The starting design is a helical minibinder of 89 residues, and modelling finds no dependable position for it on its target, a helix-turn-helix DNA-binding protein from an unclassified Caudoviricetes virus. All structures and binding changes here are computed, and none is confirmed by measurement.

Target sequence: MVKETIGNRLKSELIKNKLSPGELRRRAEEFGVKIESNSLSNYMSGNRTPDYKTLLALSKVLEKPMTYFLGDEFEEWERKKFIDGKHRTAITIDQAN

Starting binder: SKSKDEVIEEGKDRLENEVSDLMDEGNYEEAVEEMIEIVREVVPVAEEKHLEFLAGIRYRLKQAEDNVSPETVEELSEELLEKVKELRQ

Predicted structure:
């Protein structure tokens, strides 16, 4: 689940930013992380998860919060927190009923 | 329902007591599981400025489950406790 989410969102962001995998790797080095070509391929295919420093660097290059790449568990919390902060009472009542 | 302060205080107590006891007993796998649950419970009440750090801790805890190391688990417990104390601000 998390492996597939990270991989899919990395691929999607490369398309949106018009970046090649090689360019992504080069830009990640500016944030202090050297990523091997086969490692990035494995992250994008969902075969491996990057370590924390690598994921953070990739998120900075792609200008997305790290939670975006972690998927629905954190994205759902973040989204609900902002929306639910404005409508918390109504949502809480629905959950209780 | 629990207030923000109650959720955070419970998380702090679990880290200082339940997680600490599990680590003292050598039950590092259970300590990691407990910490993941604590993060799950505090994230909804945490201010936005803390979410990136909490996500990072959760990610590191999930990776620690695959290769449990006492030193890593103890380090993560200290980092998480320190952050939970900051959530009340």
């Amino acid at each position: 689940m998390v492996k597939e989410t990270i991989g899919n969102r990395l691929k999607s962001e490369l398309i949106k930013n018009k970046l090649s995998p090689g360019e992504l790797r080069r830009r990640a080095e500016e944030f202090g992380v050297k990523i091997e070509s086969n490692s990035l391929s494995n992250y994008m295919s969902g075969n491996r998860t990057p370590d924390y420093k690598t994921l953070l660097a990739l998120s900075k290059v792609l200008e997305k919060p790290m939670t975006y790449f972690l998927g629905d568990e954190f994205e759902e919390w973040e989204r609900k927190k902002f929306i639910d902060g404005k409508h918390r009472t109504a949502i809480t009542i629905d959950q209780a009923n | 329902s629990k207030s923000k302060d109650e959720v955070i205080e419970e998380g702090k107590d679990r880290l200082e007591n339940e997680v600490s006891d599990l680590m003292d007993e050598g039950n590092y796998e259970e300590a990691v599981e407990e910490m993941i649950e604590i993060v799950r419970e505090v994230v909804p009440v945490a201010e936005e400025k803390h979410l990136e750090f909490l996500a990072g801790i959760r990610y590191r805890l999930k990776q620690a489950e695959d290769n449990v190391s006492p030193e890593t688990v103890e380090e993560l417990s200290e980092e998480l406790l320190e952050k939970v104390k900051e959530l009340r601000q």

Each trial mutates the best binder so far, called the parent sequence, and is compared with it.

## Trial 1: R40Q

What happens when an arginine in the binder's second helix becomes glutamine? R40Q is predicted to leave binding about the same. It removes a positive charge, but neither version docks reliably, so there are no contacts to compare. The parent sequence stays.

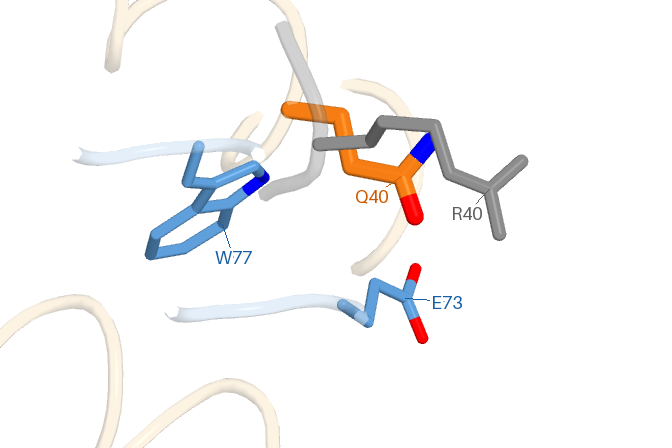
R40Q with target E73 and W77, showing the old side chain in gray, the new one in orange and target residues in blue. Each close-up shows one of several predicted models, with close polar atoms joined by dashes; only those that persist from model to model count as bonds in the text.

## Trial 2: L51V

Does a smaller hydrophobic residue in the third helix matter? L51V is expected to make little difference to binding. Valine is a carbon shorter than leucine, and the binder's placement remains uncertain with either. The mutation is left behind.

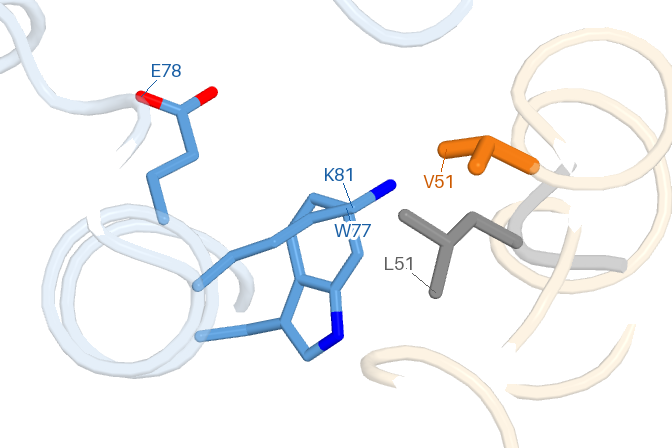
L51V with target W77, E78 and K81.

## Trial 3: V45N/E52R

What about a polar residue in helix 2 together with a charge reversal in helix 3? V45N/E52R is predicted to weaken binding. With no trustworthy complex before or after, contacts cannot explain the drop or assign it to either mutation. Neither is kept.

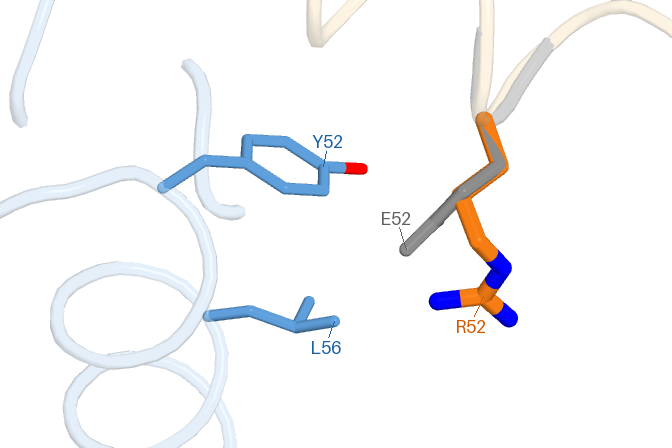
E52R with target Y52 and L56, the old binder overlaid on the new pose.

## Trial 4: R58Y

How does an aromatic ring fare in place of a helix 3 arginine? R58Y is predicted to boost binding, and a defined interface appears. The new tyrosine lies against target E73, F74 and W77 and makes a hydrogen bond to that glutamate. Its ring probably suits the aromatic patch better than a flexible, charged arginine does, while its hydroxyl can serve the polar edge. This becomes the parent sequence.

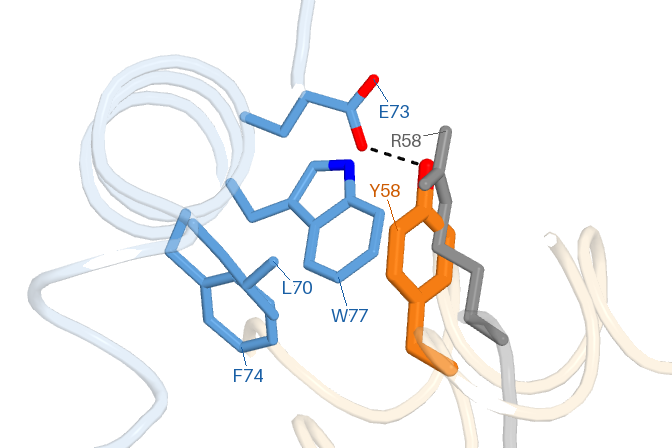
R58Y with target L70, E73, F74 and W77.

## Trial 5: F53L/R60I

What comes of putting two aliphatic residues into helix 3? F53L/R60I is expected to be a stronger binder. Position 53 has no consistent target contact in either form, while isoleucine takes over the arginine's contact with target Y52, plausibly offering that ring a more compact, nonpolar partner.

The binder also moves. Its L15 reaches target Y52 and its D24 comes near the like-charged target D51, while its V43 leaves target F74 and W77 and its A55 leaves target T67. Neither mutation can take sole credit, and both carry forward.

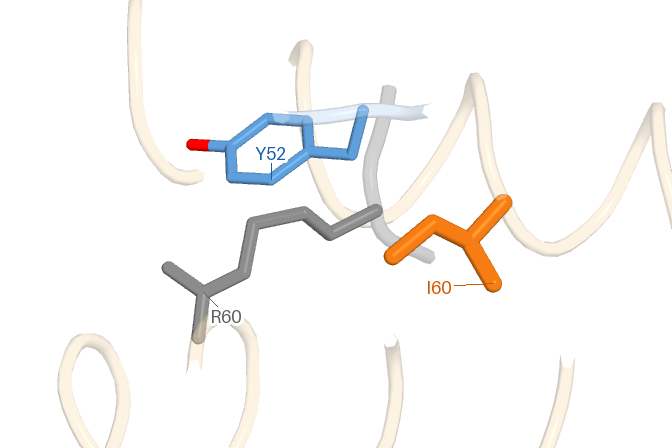
R60I with target Y52.

## Trial 6: E48A/R88Q

What if a loop glutamate and a helix 4 arginine both lose their charges? E48A/R88Q is predicted to leave binding roughly unchanged. Neither position holds a lasting target contact, before or after. The binder shifts, bringing its V39 and V43 onto target W77 while its L15 leaves target Y52 and its Y59 leaves target V2. These trades may cancel, and the parent sequence stands.

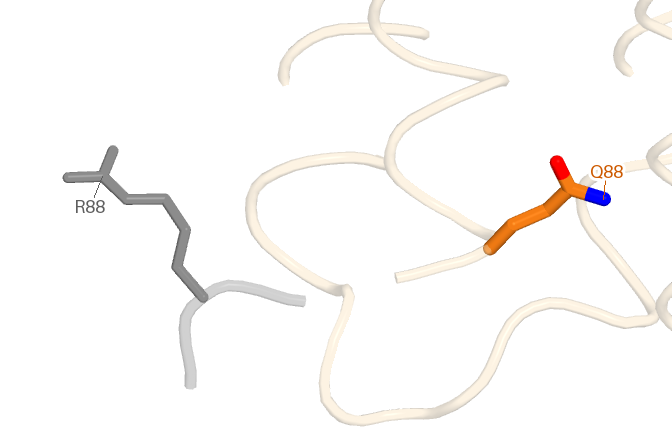
R88Q, the old binder overlaid on the new pose, with no target residue near enough to draw.

## Trial 7: L51F/E65K

How do a phenylalanine and a lysine at opposite ends of helix 3 perform? L51F/E65K is predicted to strengthen binding greatly. Neither original residue engages the target consistently. Now F51 rests against target T67 and F74, while K65 only grazes target I93 and D94.

As the binder resettles, its S20 and K85 form hydrogen bonds to the backbone of target K53 and E78, respectively, and its K62 makes a salt bridge with target E73. A larger ring reaching the aromatic patch is a tempting explanation, but the mutations are not tested separately. Both join the parent sequence.

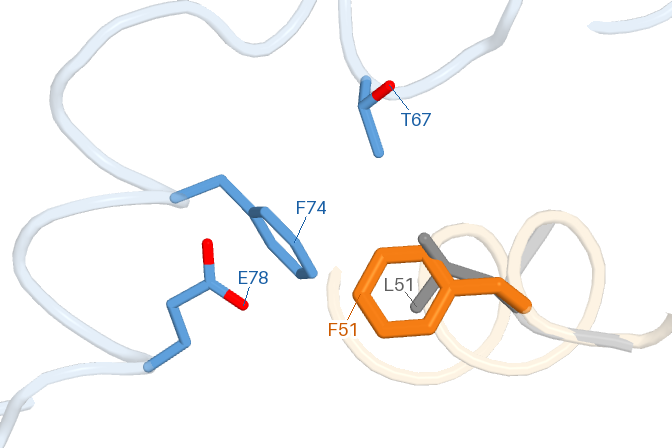
L51F with target T67, F74 and E78, the old binder overlaid on the new pose.

## Trial 8: E82N

What does swapping a helix 4 glutamate for asparagine do? E82N is predicted to diminish binding. The glutamate lies against target F82, and the shorter asparagine loses that contact, suggesting that reach matters here. Binder S20 also stops resting on target K53, and binder K85 loses its bond to the target E78 backbone. The glutamate stays.

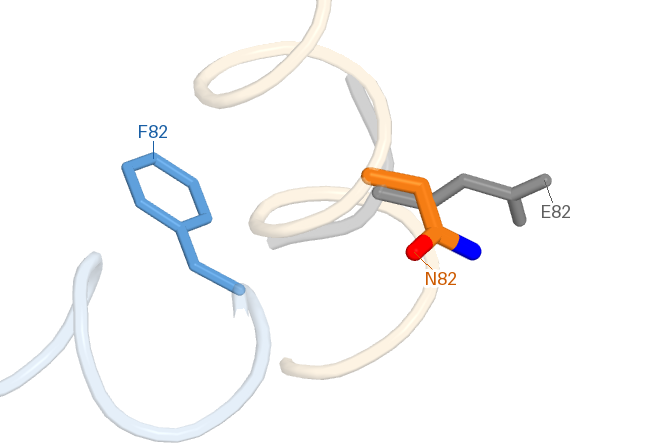
E82N with target F82.

## Trial 9: L81G

What follows when a helix 4 leucine becomes glycine? L81G is expected to be a much weaker binder. Leucine nestles among target W77, E78 and F82, whereas glycine merely brushes the last of these. The binder shifts, its V84 trades target W77 for E78, and its S20 and K85 lose hydrogen bonds to the target backbone. Glycine probably leaves a hydrophobic gap and may loosen the helix too. It is not kept.

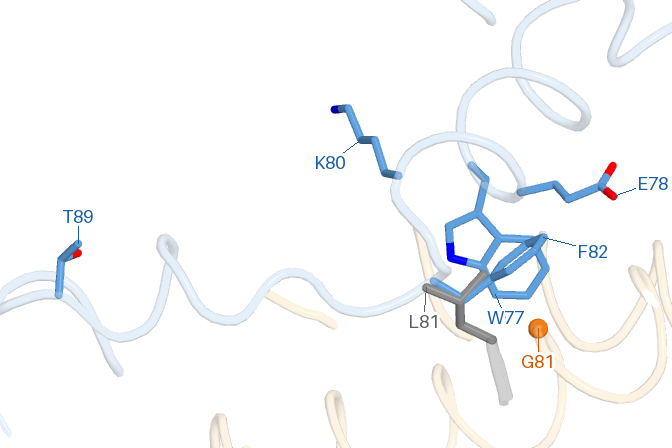
L81G with target W77, E78, K80, F82 and T89.

## Trial 10: E52R/L81W

How about larger side chains in both helix 3 and helix 4? E52R/L81W is predicted to weaken binding sharply, and the complex is no longer well defined. In the parent sequence, E52 sits against target P65 and M66 and accepts a hydrogen bond from the M66 backbone, a role arginine's side chain cannot fill. Tryptophan may also crowd the leucine's site. Either could be responsible, and both are dropped.

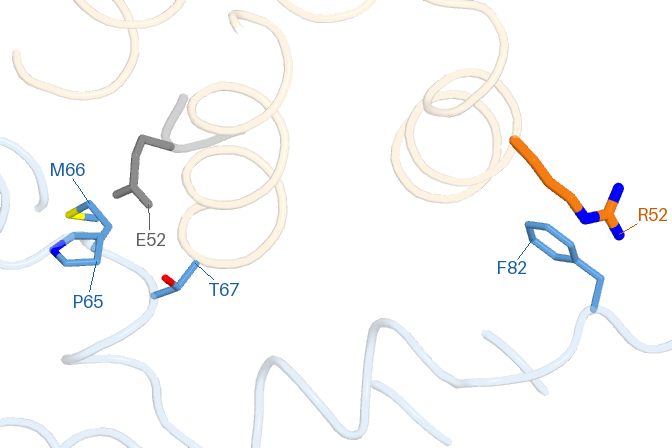
E52R with target P65, M66, T67 and F82, the variant overlaid on the earlier pose.

## Trial 11: E74R

What is the effect of a charge reversal in helix 4? E74R is predicted to diminish binding severely. The glutamate only skims target A90, yet with arginine the binder has no reliable placement. So faint a contact does not explain the result, and the parent sequence keeps E74.

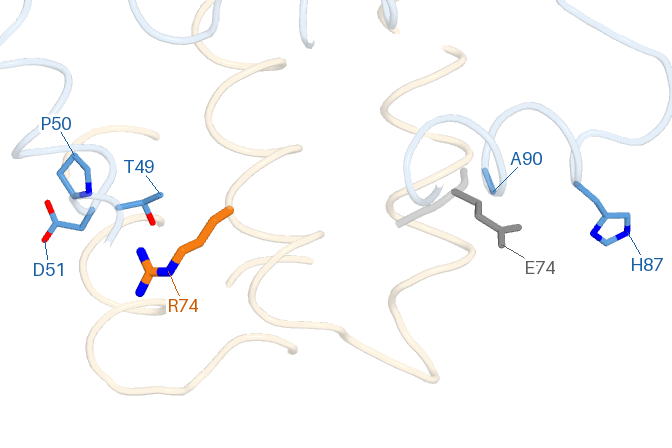
E74R with target T49, P50, D51, H87 and A90, the variant overlaid on the earlier pose.

## Trial 12: I60L

Are isoleucine and leucine interchangeable in helix 3? I60L is expected to be a far weaker binder. Both residues touch target Y52, but the binder moves. Its Y59 gains contact with target T49, while its Q63 loses a hydrogen bond to that threonine, its S20 loses one to the target K53 backbone, and its L81 leaves target E78. The side chain's exact shape may set how the whole binder sits. Isoleucine remains.

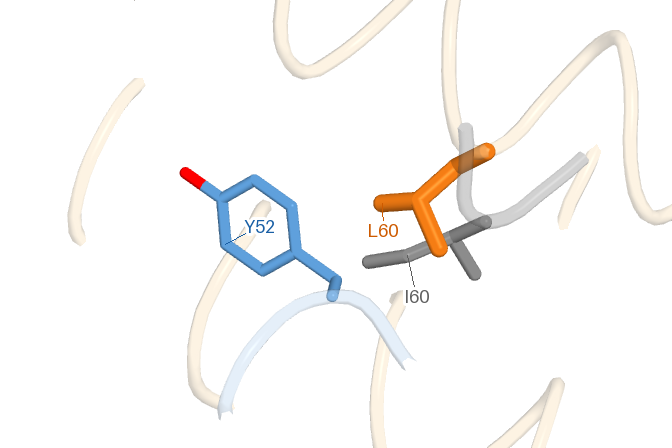
I60L with target Y52.

## Trial 13: A55K/E82A

What if a helix 3 alanine grows to lysine while a helix 4 glutamate shrinks to alanine? A55K/E82A is predicted to weaken binding drastically, leaving no credible docked arrangement. In the parent sequence, A55 meets target F74 and E82 meets target F82. A long, charged lysine may fit the first site poorly, and alanine may fall short of the second, as asparagine does. Their shares are unknown, and neither carries forward.

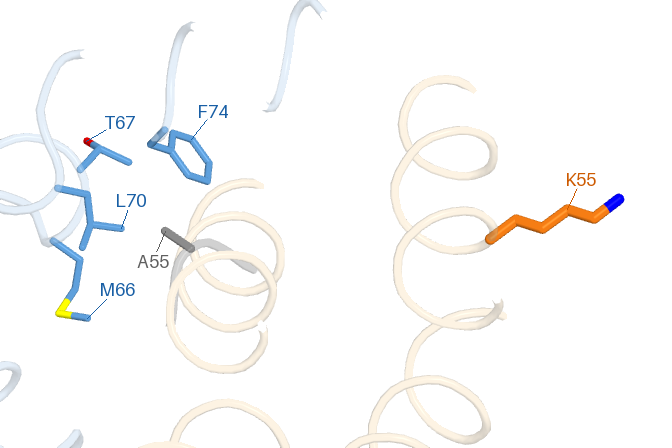
A55K with target M66, T67, L70 and F74, the variant overlaid on the earlier pose.

## Trial 14: L80F/E82N

How does the asparagine at 82 behave with a phenylalanine nearby in helix 4? L80F/E82N is predicted to diminish binding greatly. Binder L80 touches target W77 and binder E82 touches target F82, but neither replacement keeps a consistent contact. Binder A55 and V84 also part from target F74 and W77, respectively. The drop exceeds that of E82N alone, suggesting that the rigid ring adds a cost of its own. The pair is set aside.

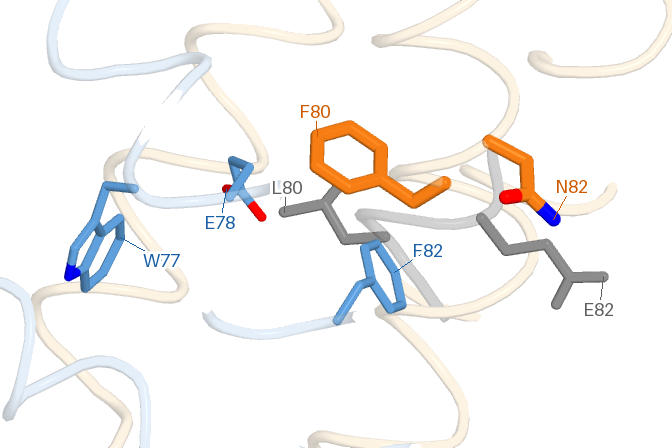
L80F/E82N with target W77, E78 and F82.

## Trial 15: G56Q

What happens when a helix 3 glycine acquires a side chain? G56Q is predicted to weaken binding. Glycine makes only glancing contact with target Y52 and M66, whereas glutamine presses against both and forms a hydrogen bond to the tyrosine.

Elsewhere, binder E16 gains a salt bridge with target K60, but it and binder L15 leave target Y52, and binder S20 loses its bond to the target K53 backbone. Glycine may leave the room that helix 1 needs to sit closely. It stays in the parent sequence.

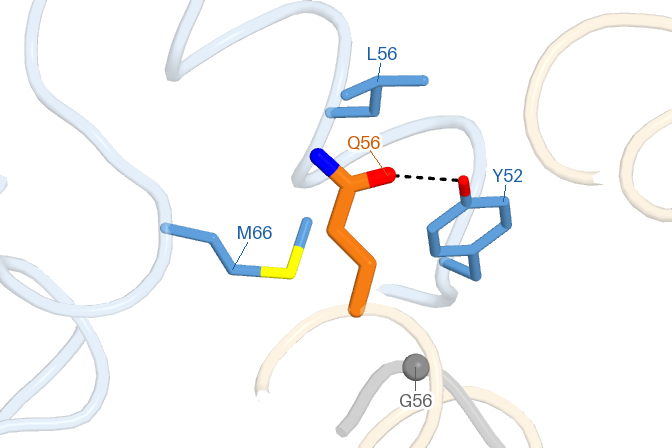
G56Q with target Y52, L56 and M66.

## Trial 16: Y58F

What changes if the tyrosine at 58 in helix 3 loses its hydroxyl? Y58F is expected to be a much weaker binder. Phenylalanine keeps the contacts with target F74 and W77 but loses target L70, and binder L80 and V84 come away from target W77. The hydroxyl may help position the ring. However, its hydrogen bond to target E73 from trial 4 is not seen in the current parent sequence, so breaking that bond cannot simply be blamed. Tyrosine is retained.

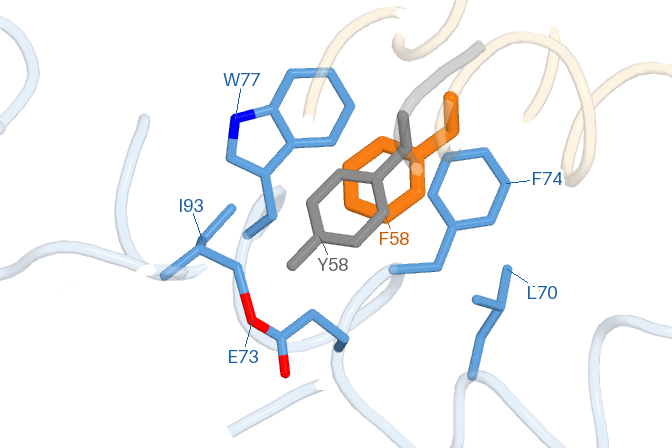
Y58F with target L70, E73, F74, W77 and I93.

## Trial 17: E52Y/Y58I

What about adding a tyrosine at one helix 3 position and removing it from another? E52Y/Y58I is predicted to weaken binding greatly, and the binder's position becomes uncertain. The pair replaces both the carboxylate that bonds to the target M66 backbone and the ring that lies on target L70, F74 and W77. Either loss could plausibly unseat the helix. Neither mutation is adopted.

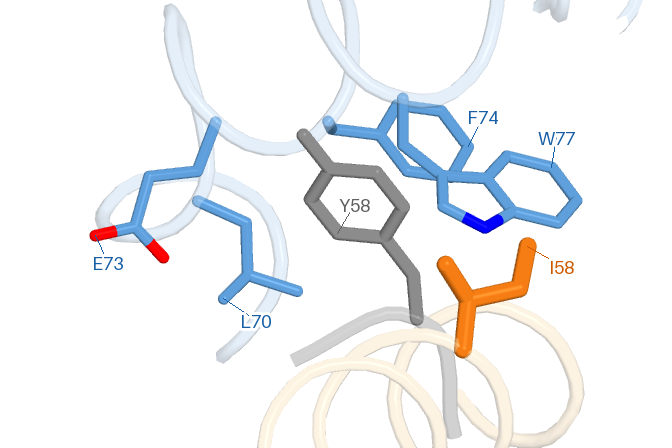
Y58I with target L70, E73, F74 and W77.

## Trial 18: E52D/K85P

How does a shorter acid in helix 3 combine with a proline in helix 4? E52D/K85P is predicted to leave binding much as it is. Aspartate preserves the glutamate's contacts with target P65 and M66, including the backbone hydrogen bond, and adds a bond to the target T67 backbone. Proline gives up the lysine's bonds to the backbone of target E78 and K80 and its contact with target F82, only brushing target E78.

Binder Y58 also regains its bond to target E73, while binder D21 loses a salt bridge with target K53. Gains may offset losses, so neither mutation is shown to be neutral alone. The parent sequence is unchanged.

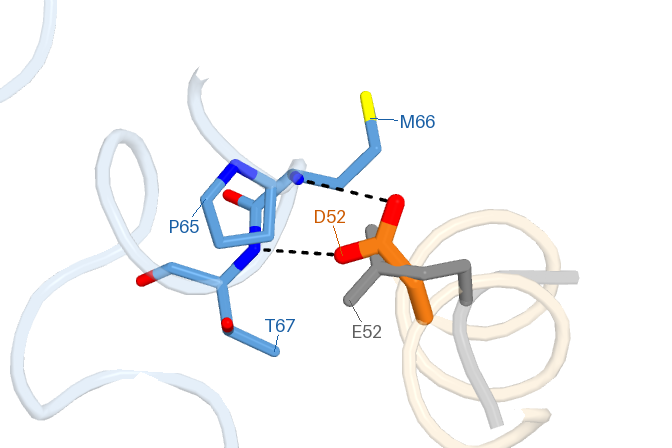
E52D with target P65, M66 and T67.

## Trial 19: I60V/R88M

What results from valine in helix 3 and methionine in helix 4? I60V/R88M is predicted to diminish binding sharply. Valine still touches target Y52, while methionine exchanges the arginine's salt bridge with target E78 for contacts with target W77 and K80. The binder shifts, its F51 leaving target F74 and its Y58 leaving target L70, though Y58 bonds to target E73. The smaller side chain, the lost charge or both may be responsible. The pair is discarded.

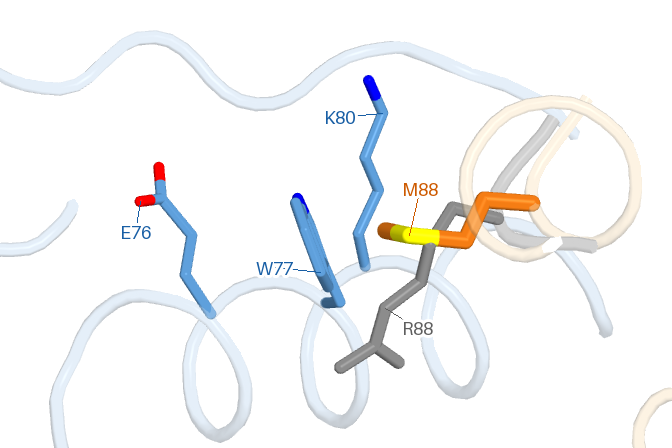
R88M with target E76, W77 and K80, the old binder overlaid on the new pose.

## The resulting design

The best design comes from trial 7 and carries L51F/F53L/R58Y/R60I/E65K. It has a confidently modelled interface and is expected to be a much stronger binder than the starting design.

Final binder: SKSKDEVIEEGKDRLENEVSDLMDEGNYEEAVEEMIEIVREVVPVAEEKHFELLAGIYYILKQAKDNVSPETVEELSEELLEKVKELRQ

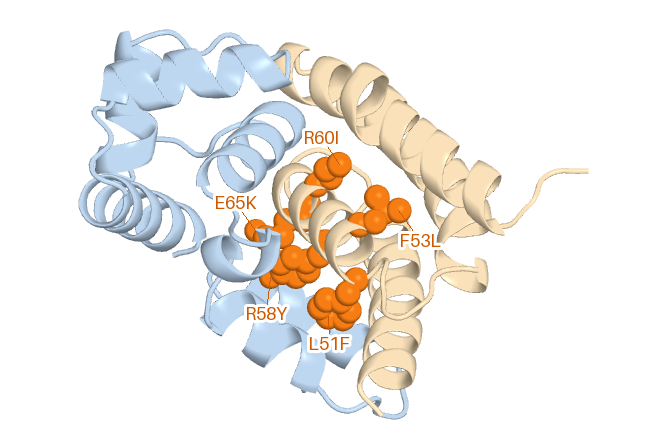
The whole final complex, with the target in pale blue, the binder in pale orange and side chains that differ from the start as orange spheres.

## What this target wants

The predictions favor a binder that covers two aromatic regions. Around target F74 and W77, helix 3 supplies F51, a small A55 and Y58, where the case for tyrosine is especially clear. Helix 4 extends this surface with L80, L81 and V84, and its L81 and E82 reach target F82. Around target Y52, the favored arrangement has isoleucine at binder position 60 and glycine at 56, with binder Y59 and the helix 1 residues L15, E16 and S20 closing in.

Polar contacts surround these patches. The models favor an acid at binder position 52 to meet the target M66 backbone, and they retain salt bridges from binder D21, K62 and R88 to target K53, E73 and E78, respectively, though these are not tested individually.

The predictions argue against removing the hydroxyl at binder position 58, filling the space at 56, stripping the side chain at 81, shortening the one at 82 or putting arginine at 74. Even leucine for isoleucine at 60 is disfavored, so an added contact or a conservative swap is best judged by its modelled effect on the whole interface.